Side-chain swaps in a nanobody designed against FliS

The target was the flagellar export chaperone FliS from Bacillaceae.

Target sequence: MDYQKVKGKYEEASVVTASNNEIIILMIQKALQNLEKAKIAIQICNLPEKNRLLNQVQQIVLELMTYVNMQTEEGKRVLALYDYINRRLIEANIEKSVLKVNEVEEYFMELLAAWKDVKKQHVKLKCSKE

Starting nanobody sequence, numbered sequentially like the target: QVQLQESGGGLVQAGGSLRLSCAASGRTSGLKRSGWFRQAPGTEREFVAAILWNSGLTYYADSVKGRFTISIDKAKNTVYLQMNSLKPEDTAVYYCAAKESPDPDVPYTYWGQGTQVTVSS

The two are predicted to dock like this:
Amino acid sequence: MDYQKVKGKYEEASVVTASNNEIIILMIQKALQNLEKAKIAIQICNLPEKNRLLNQVQQIVLELMTYVNMQTEEGKRVLALYDYINRRLIEANIEKSVLKVNEVEEYFMELLAAWKDVKKQHVKLKCSKE
Amino acid sequence: QVQLQESGGGLVQAGGSLRLSCAASGRTSGLKRSGWFRQAPGTEREFVAAILWNSGLTYYADSVKGRFTISIDKAKNTVYLQMNSLKPEDTAVYYCAAKESPDPDVPYTYWGQGTQVTVSS
């Protein structure tokens, strides 16, 4: 993997967040949906479904990383949070832990809130230019 | 169920700094988002900054970005606003607010009484 190409992609994503904001919100909402289903799968001991759902959330996190600009302090903090979320997802999967899934869910709720803040700023800037 | 107490306001010269504190007491374990707002006489209350309790992610109004820093000490249930490079237009009553939802579209449930910040020329 060309690390510099991947790093550059993340930098570009943060610069263009306003144009991709709706896609990012949808991705976070899908992750939350899968986390809720994963908790049910754990409770009923459907381990293949638990694994499928938590792996899908990890893939969503990897995709979200492509939208982060590492050159800003905000982007560095968000990237660190994504890395932490991935580690907690792995732990939750191995341990079959509803508690750790709940923790990850809380972080996704906060990420959703952060992107809603960004979306509001984009709408304001558009109206000002008009 | 949650009470917020602000402190740290006062009179300061332009270019100076102040640090506001917002201590939360009561049933604080459910708090998800805290923020600072301000209101000058004859104006609407305006958003200043917000912080998410679990992740520490922050968001700032454009007018204060780069000059103000919001932070949280979870052990003390206290939110801070460090205000640097203060300008006369920063003069206002500053309010701490908190809620049990991270969502910016959900109204803040808990409010402090406000603390006056006055920046002189």

Every structure and binding outcome described here was computed, with none measured by experiment.

1. The Y59R and P104R variant was compared with the starting design, the initial reference, and its predicted binding was far worse. In CDR2, Y59 had hydrogen-bonded to the target's Q121 and D117 backbone, while P104 in CDR3 lay against target A113, K116 and D117. No reliable pose emerged, perhaps partly because arginine brought positive charge close to target K116. Both swaps were dropped.

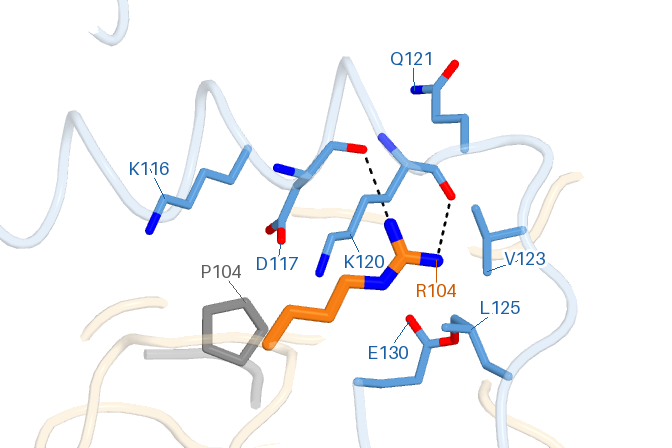
P104R is shown near target K116, D117 and K120, with the old side chain gray, the new one orange and target residues blue. Here and below, any dashes link polar atoms that lie close in one sampled model; some don't hold up in repeat predictions, and the text doesn't count them.

2. Under L52A and S55V, predicted affinity fell steeply. Both CDR2 residues had met target E110, L52 by packing and S55 by hydrogen bonds, and S55 also touched target L81 and Y107. Alanine offers less surface and valine lacks a hydroxyl, so either could explain why the binder could no longer be placed with confidence.

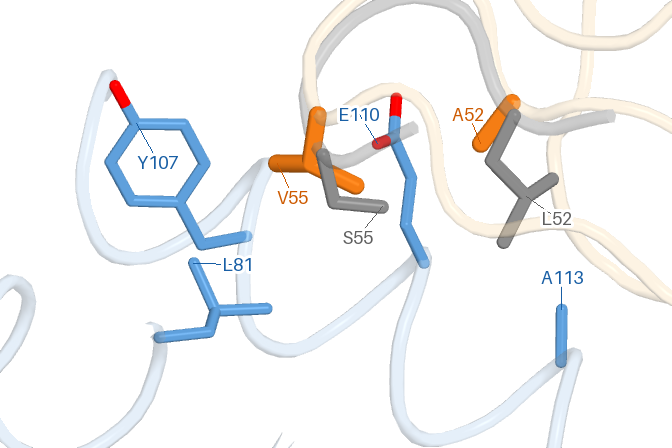
S55V and L52A are shown with target L81, Y107, E110 and A113.

3. With L52A and P104A, modelled affinity appeared much lower than the reference's, and the pose was uncertain. The swaps trimmed the leucine beside target E110 and removed the proline ring beside target A113, K116 and D117, plausibly loosening the fit of both loops.

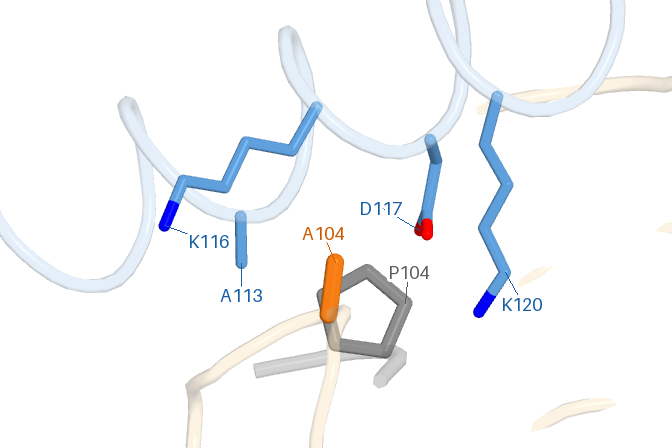
P104A is shown with target A113, K116, D117 and K120.

4. The R33H and S55E variant was judged far worse in predicted binding, with no dependable pose. R33 in CDR1 had formed a salt bridge with target D117, which the shorter, mostly neutral histidine would struggle to keep. Glutamate at binder position 55 may also have been repelled by the serine's former partner, target E110.

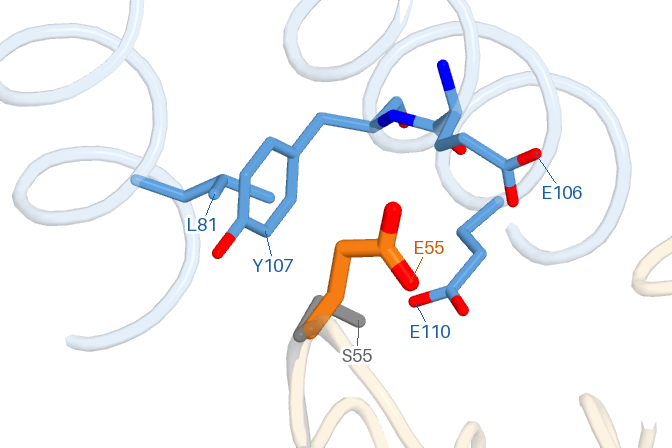
S55E is shown near target L81, Y107 and E110, with the variant laid onto the reference pose.

5. Under R33E and D105L, computed affinity moved downward. The salt bridges from binder R33 to target D117 and from CDR3's D105 to target K120 disappeared. The nanobody adopted a different pose, with E33 grazing target R77 and L105 resting on target V78, suggesting that the original charge pairs had helped orient it.

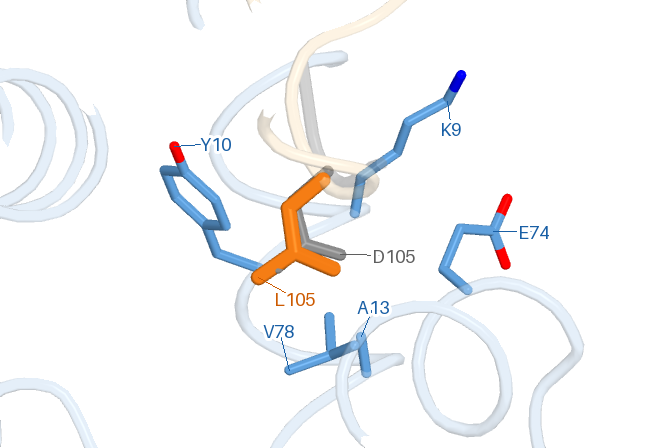
D105L is shown near target Y10, E74 and V78, with the old binder laid onto the new pose.

6. The K32T and P104G variant's predicted affinity seemed far below the reference's. In CDR1, threonine lost the lysine's salt bridge to target E106 and only brushed E110, while binder G104 kept just a faint contact with target D117. The pose shifted: binder S55 gained packing against target E110 but left Y107, N54 lost its hydrogen bond to target E106, and P102 parted from target M109.

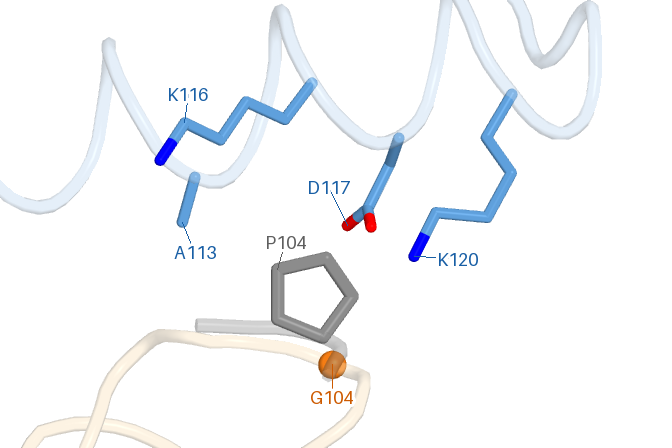
P104G is shown with target A113, K116, D117 and K120.

7. Set against the reference, the S55R and Y59L variant was predicted to bind far worse. These CDR2 swaps put a long side chain where serine had fitted among target L81, Y107 and E110, and removed the tyrosine hydroxyl near target D117 and Q121. Without a trustworthy pose, the cause remained unclear.

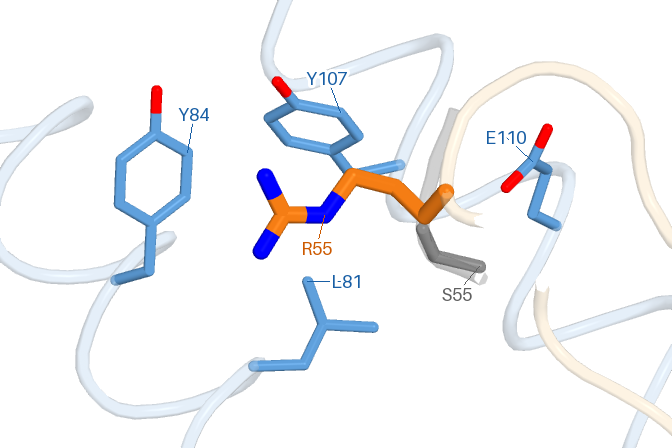
S55R is shown with target L81, Y84, Y107 and E110.

8. Under L52I and G56Y, expected affinity declined. In CDR2, I52 still lay against target E110, and Y56 merely skimmed target R77 where glycine had made no lasting contact. Binder L57 gained contact with target E110, but N54 lost its hydrogen bond to target E106 and its backbone bond to E110, and S55 left target L81. The altered shapes may have disturbed the loop.

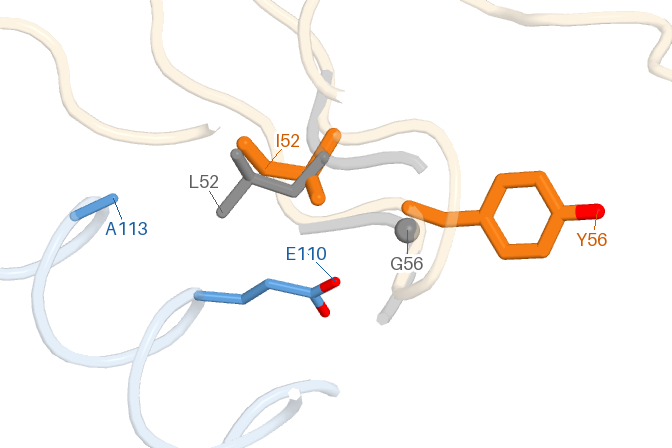
L52I and G56Y are shown with target E110 and A113.

9. For K32H and L52D, computed affinity looked much lower than the reference's, and no convincing pose remained. Histidine probably weakened the pairing with target E106, while aspartate put negative charge where leucine had rested against the acidic target E110.

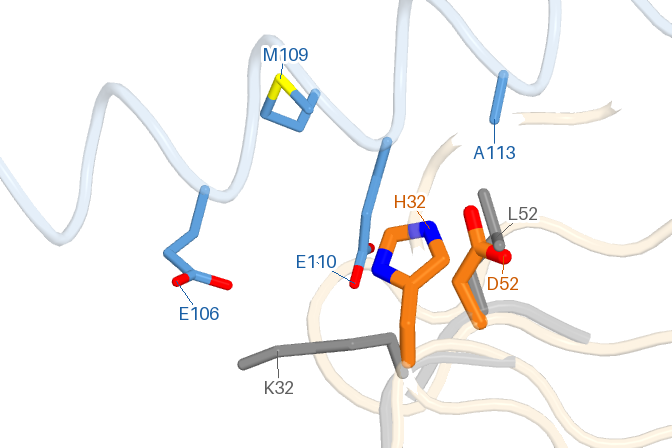
K32H and L52D are shown near target E106, M109 and E110, with the variant laid onto the reference pose.

10. The G56L and D105L variant was rated far worse in modelled binding and could not be positioned reliably. Leucine could not reproduce binder D105's salt bridge to target K120. Binder G56 had no steady contact to lose, although its flexibility may have mattered to CDR2.

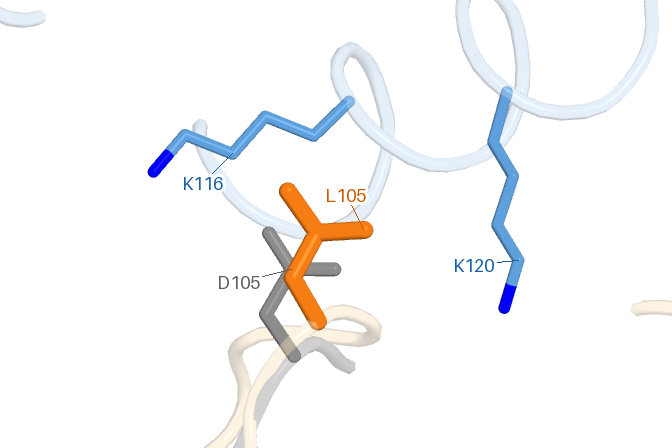
D105L is shown with target K116 and K120.

11. Under Y59E and D103E, predicted affinity dropped sharply and the pose became uncertain. Glutamate at binder position 59 risked repulsion from target D117, which tyrosine had leaned on. In CDR3, D103E preserved the charge, but its extra length may have strained the salt bridge to target K116.

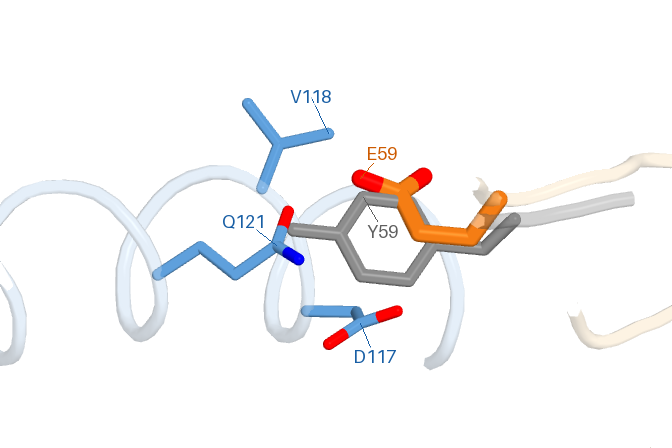
Y59E is shown with target D117, V118 and Q121.

12. The K32R and N54L variant's modelled affinity appeared higher than the reference's. R32 kept the salt bridge to target E106. In CDR2, L54 exchanged asparagine's side-chain hydrogen bonds for broader packing across target E106, Y107 and E110, retaining the backbone bond to E110. Leucine plausibly suited the aromatic ring and the glutamates' carbon stems, though neither swap was tested alone. This variant became the reference.

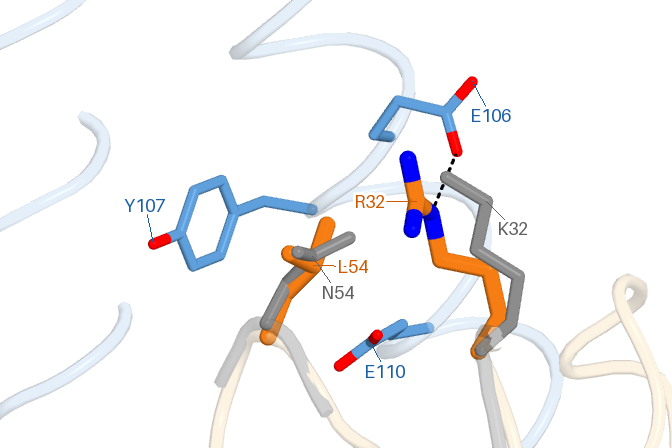
N54L and K32R are shown with target E106, Y107 and E110.

13. The P104R and D105S variant was compared with the new reference, and its predicted binding was far worse. CDR3 gave up the proline that met target A113, K116 and D117, and the aspartate paired with target K120. No credible pose was found, possibly because a more positive loop suited those lysines poorly.

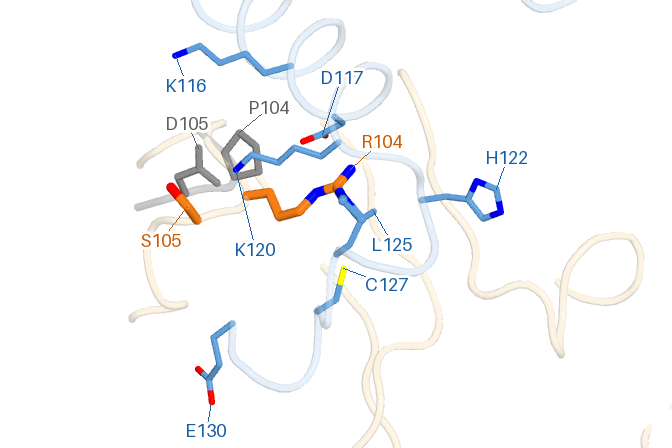
P104R and D105S are shown with target K116, D117, K120 and E130.

14. Under L54F and D103H, computed affinity fell a long way, leaving the pose unresolved. Histidine removed the negative charge that had paired with target K116. Phenylalanine may also have fitted less readily than leucine against target E106, Y107 and E110.

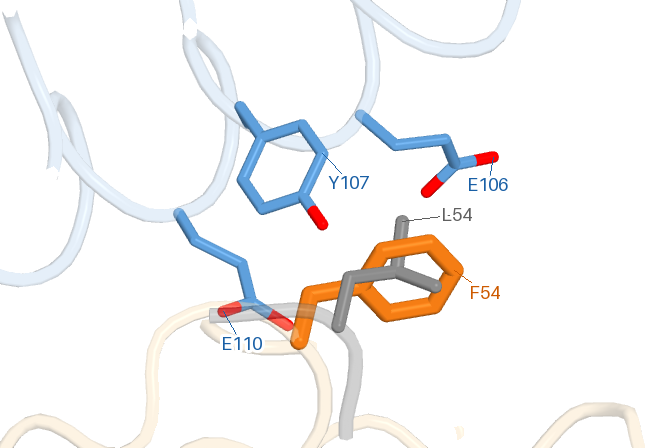
L54F is shown with target E106, Y107 and E110.

15. With L54P and P102R, expected affinity seemed far lower than the reference's, again without a reliable pose. Proline could have distorted CDR2 around the backbone hydrogen bond to target E110. In CDR3, a long, charged arginine replaced the compact ring seated on target M109, E110 and A113.

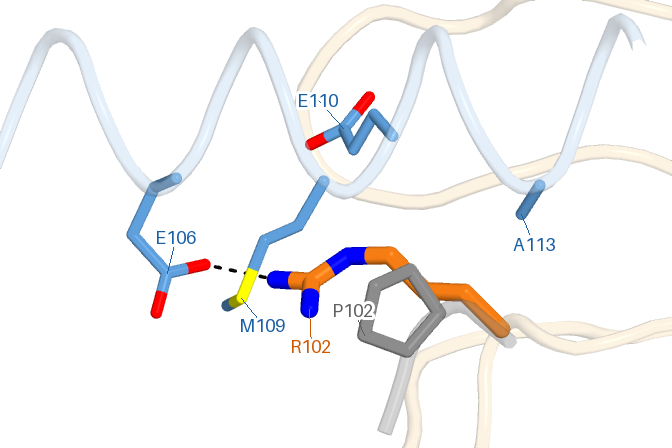
P102R is shown with target E106, M109, E110 and A113.

16. The L54Y and Y59M variant was judged worse in predicted binding. Y54 kept the leucine's contacts and also reached target E103, while binder S55 gained packing against target E110. M59 stayed against target D117 but lacked the tyrosine's hydrogen bonds, and framework D62 lost its bond to target Q121. These losses may have outweighed the added contact.

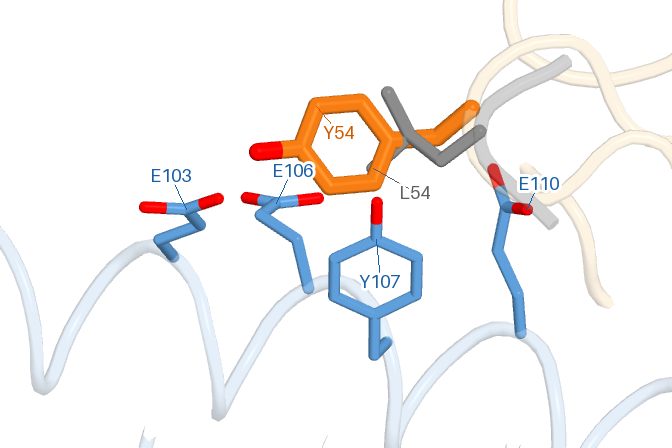
L54Y is shown with target E103, E106, Y107 and E110.

17. Under L57G and Y59V, predicted affinity moved upward. In CDR2, G57 and S55 no longer touched target L81, and V59 lay against target D117 and Q121 without the tyrosine's hydrogen bonds. Binder L52 now also reached target A113 and A114, and a backbone hydrogen bond from framework Y60 to target Q121 replaced the bond from D62. Smaller side chains may have let the loop settle closer, though their separate effects were unknown. Both swaps were kept.

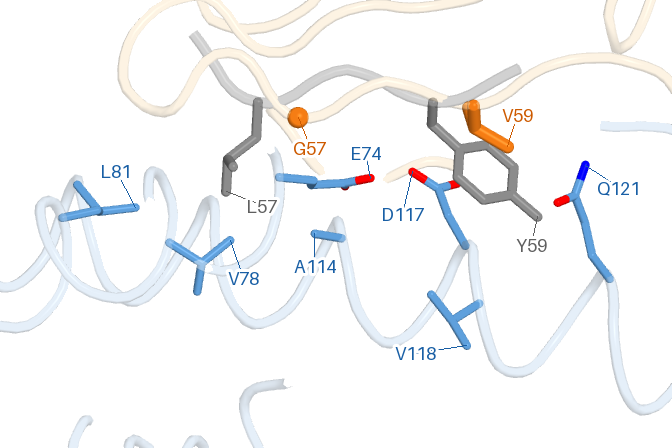
Y59V and L57G are shown with target L81, A114, D117 and Q121.

The best design overall carried K32R, N54L, L57G and Y59V. It had a confidently modelled interface and was predicted to bind better than the starting nanobody.

Final sequence: QVQLQESGGGLVQAGGSLRLSCAASGRTSGLRRSGWFRQAPGTEREFVAAILWLSGGTVYADSVKGRFTISIDKAKNTVYLQMNSLKPEDTAVYYCAAKESPDPDVPYTYWGQGTQVTVSS

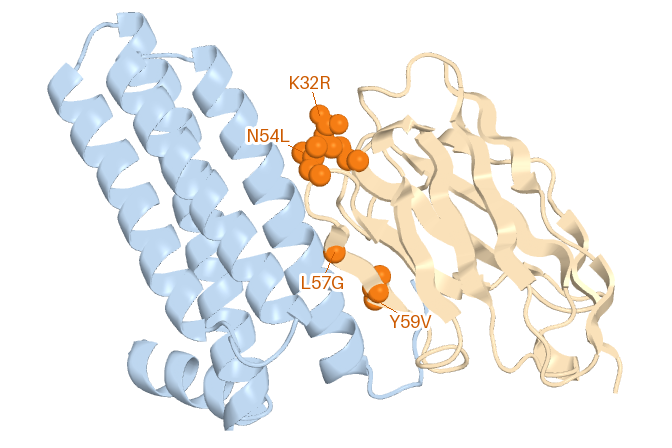
The whole final complex is shown with the target pale blue, the binder pale orange and the side chains that differ from the start as orange spheres.

The predictions favored a binder that matched the charges along the target's helical surface from E106 to Q121. Positive side chains at binder positions 32 and 33 paired with target E106 and D117, with R33 also reaching target E130 in the final model. Aspartates at binder positions 103 and 105 paired with target K116 and K120.

Around these pairs, the favored binder placed leucines at 52 and 54 and a small, hydrogen-bonding serine at 55, all meeting target E110. Its prolines at 102 and 104 covered target M109, A113 and K116. Glycine at 57 together with valine at 59 was preferred, with framework Y60 and K65 hydrogen-bonding to target Q121.

Because swaps always came in pairs, the preference at any single position remained an inference. With that caution, the predictions argued against breaking the salt bridges, bringing like charges together, replacing binder L52, S55, P102 or P104, enlarging G56, or putting an aromatic residue or proline at binder position 54.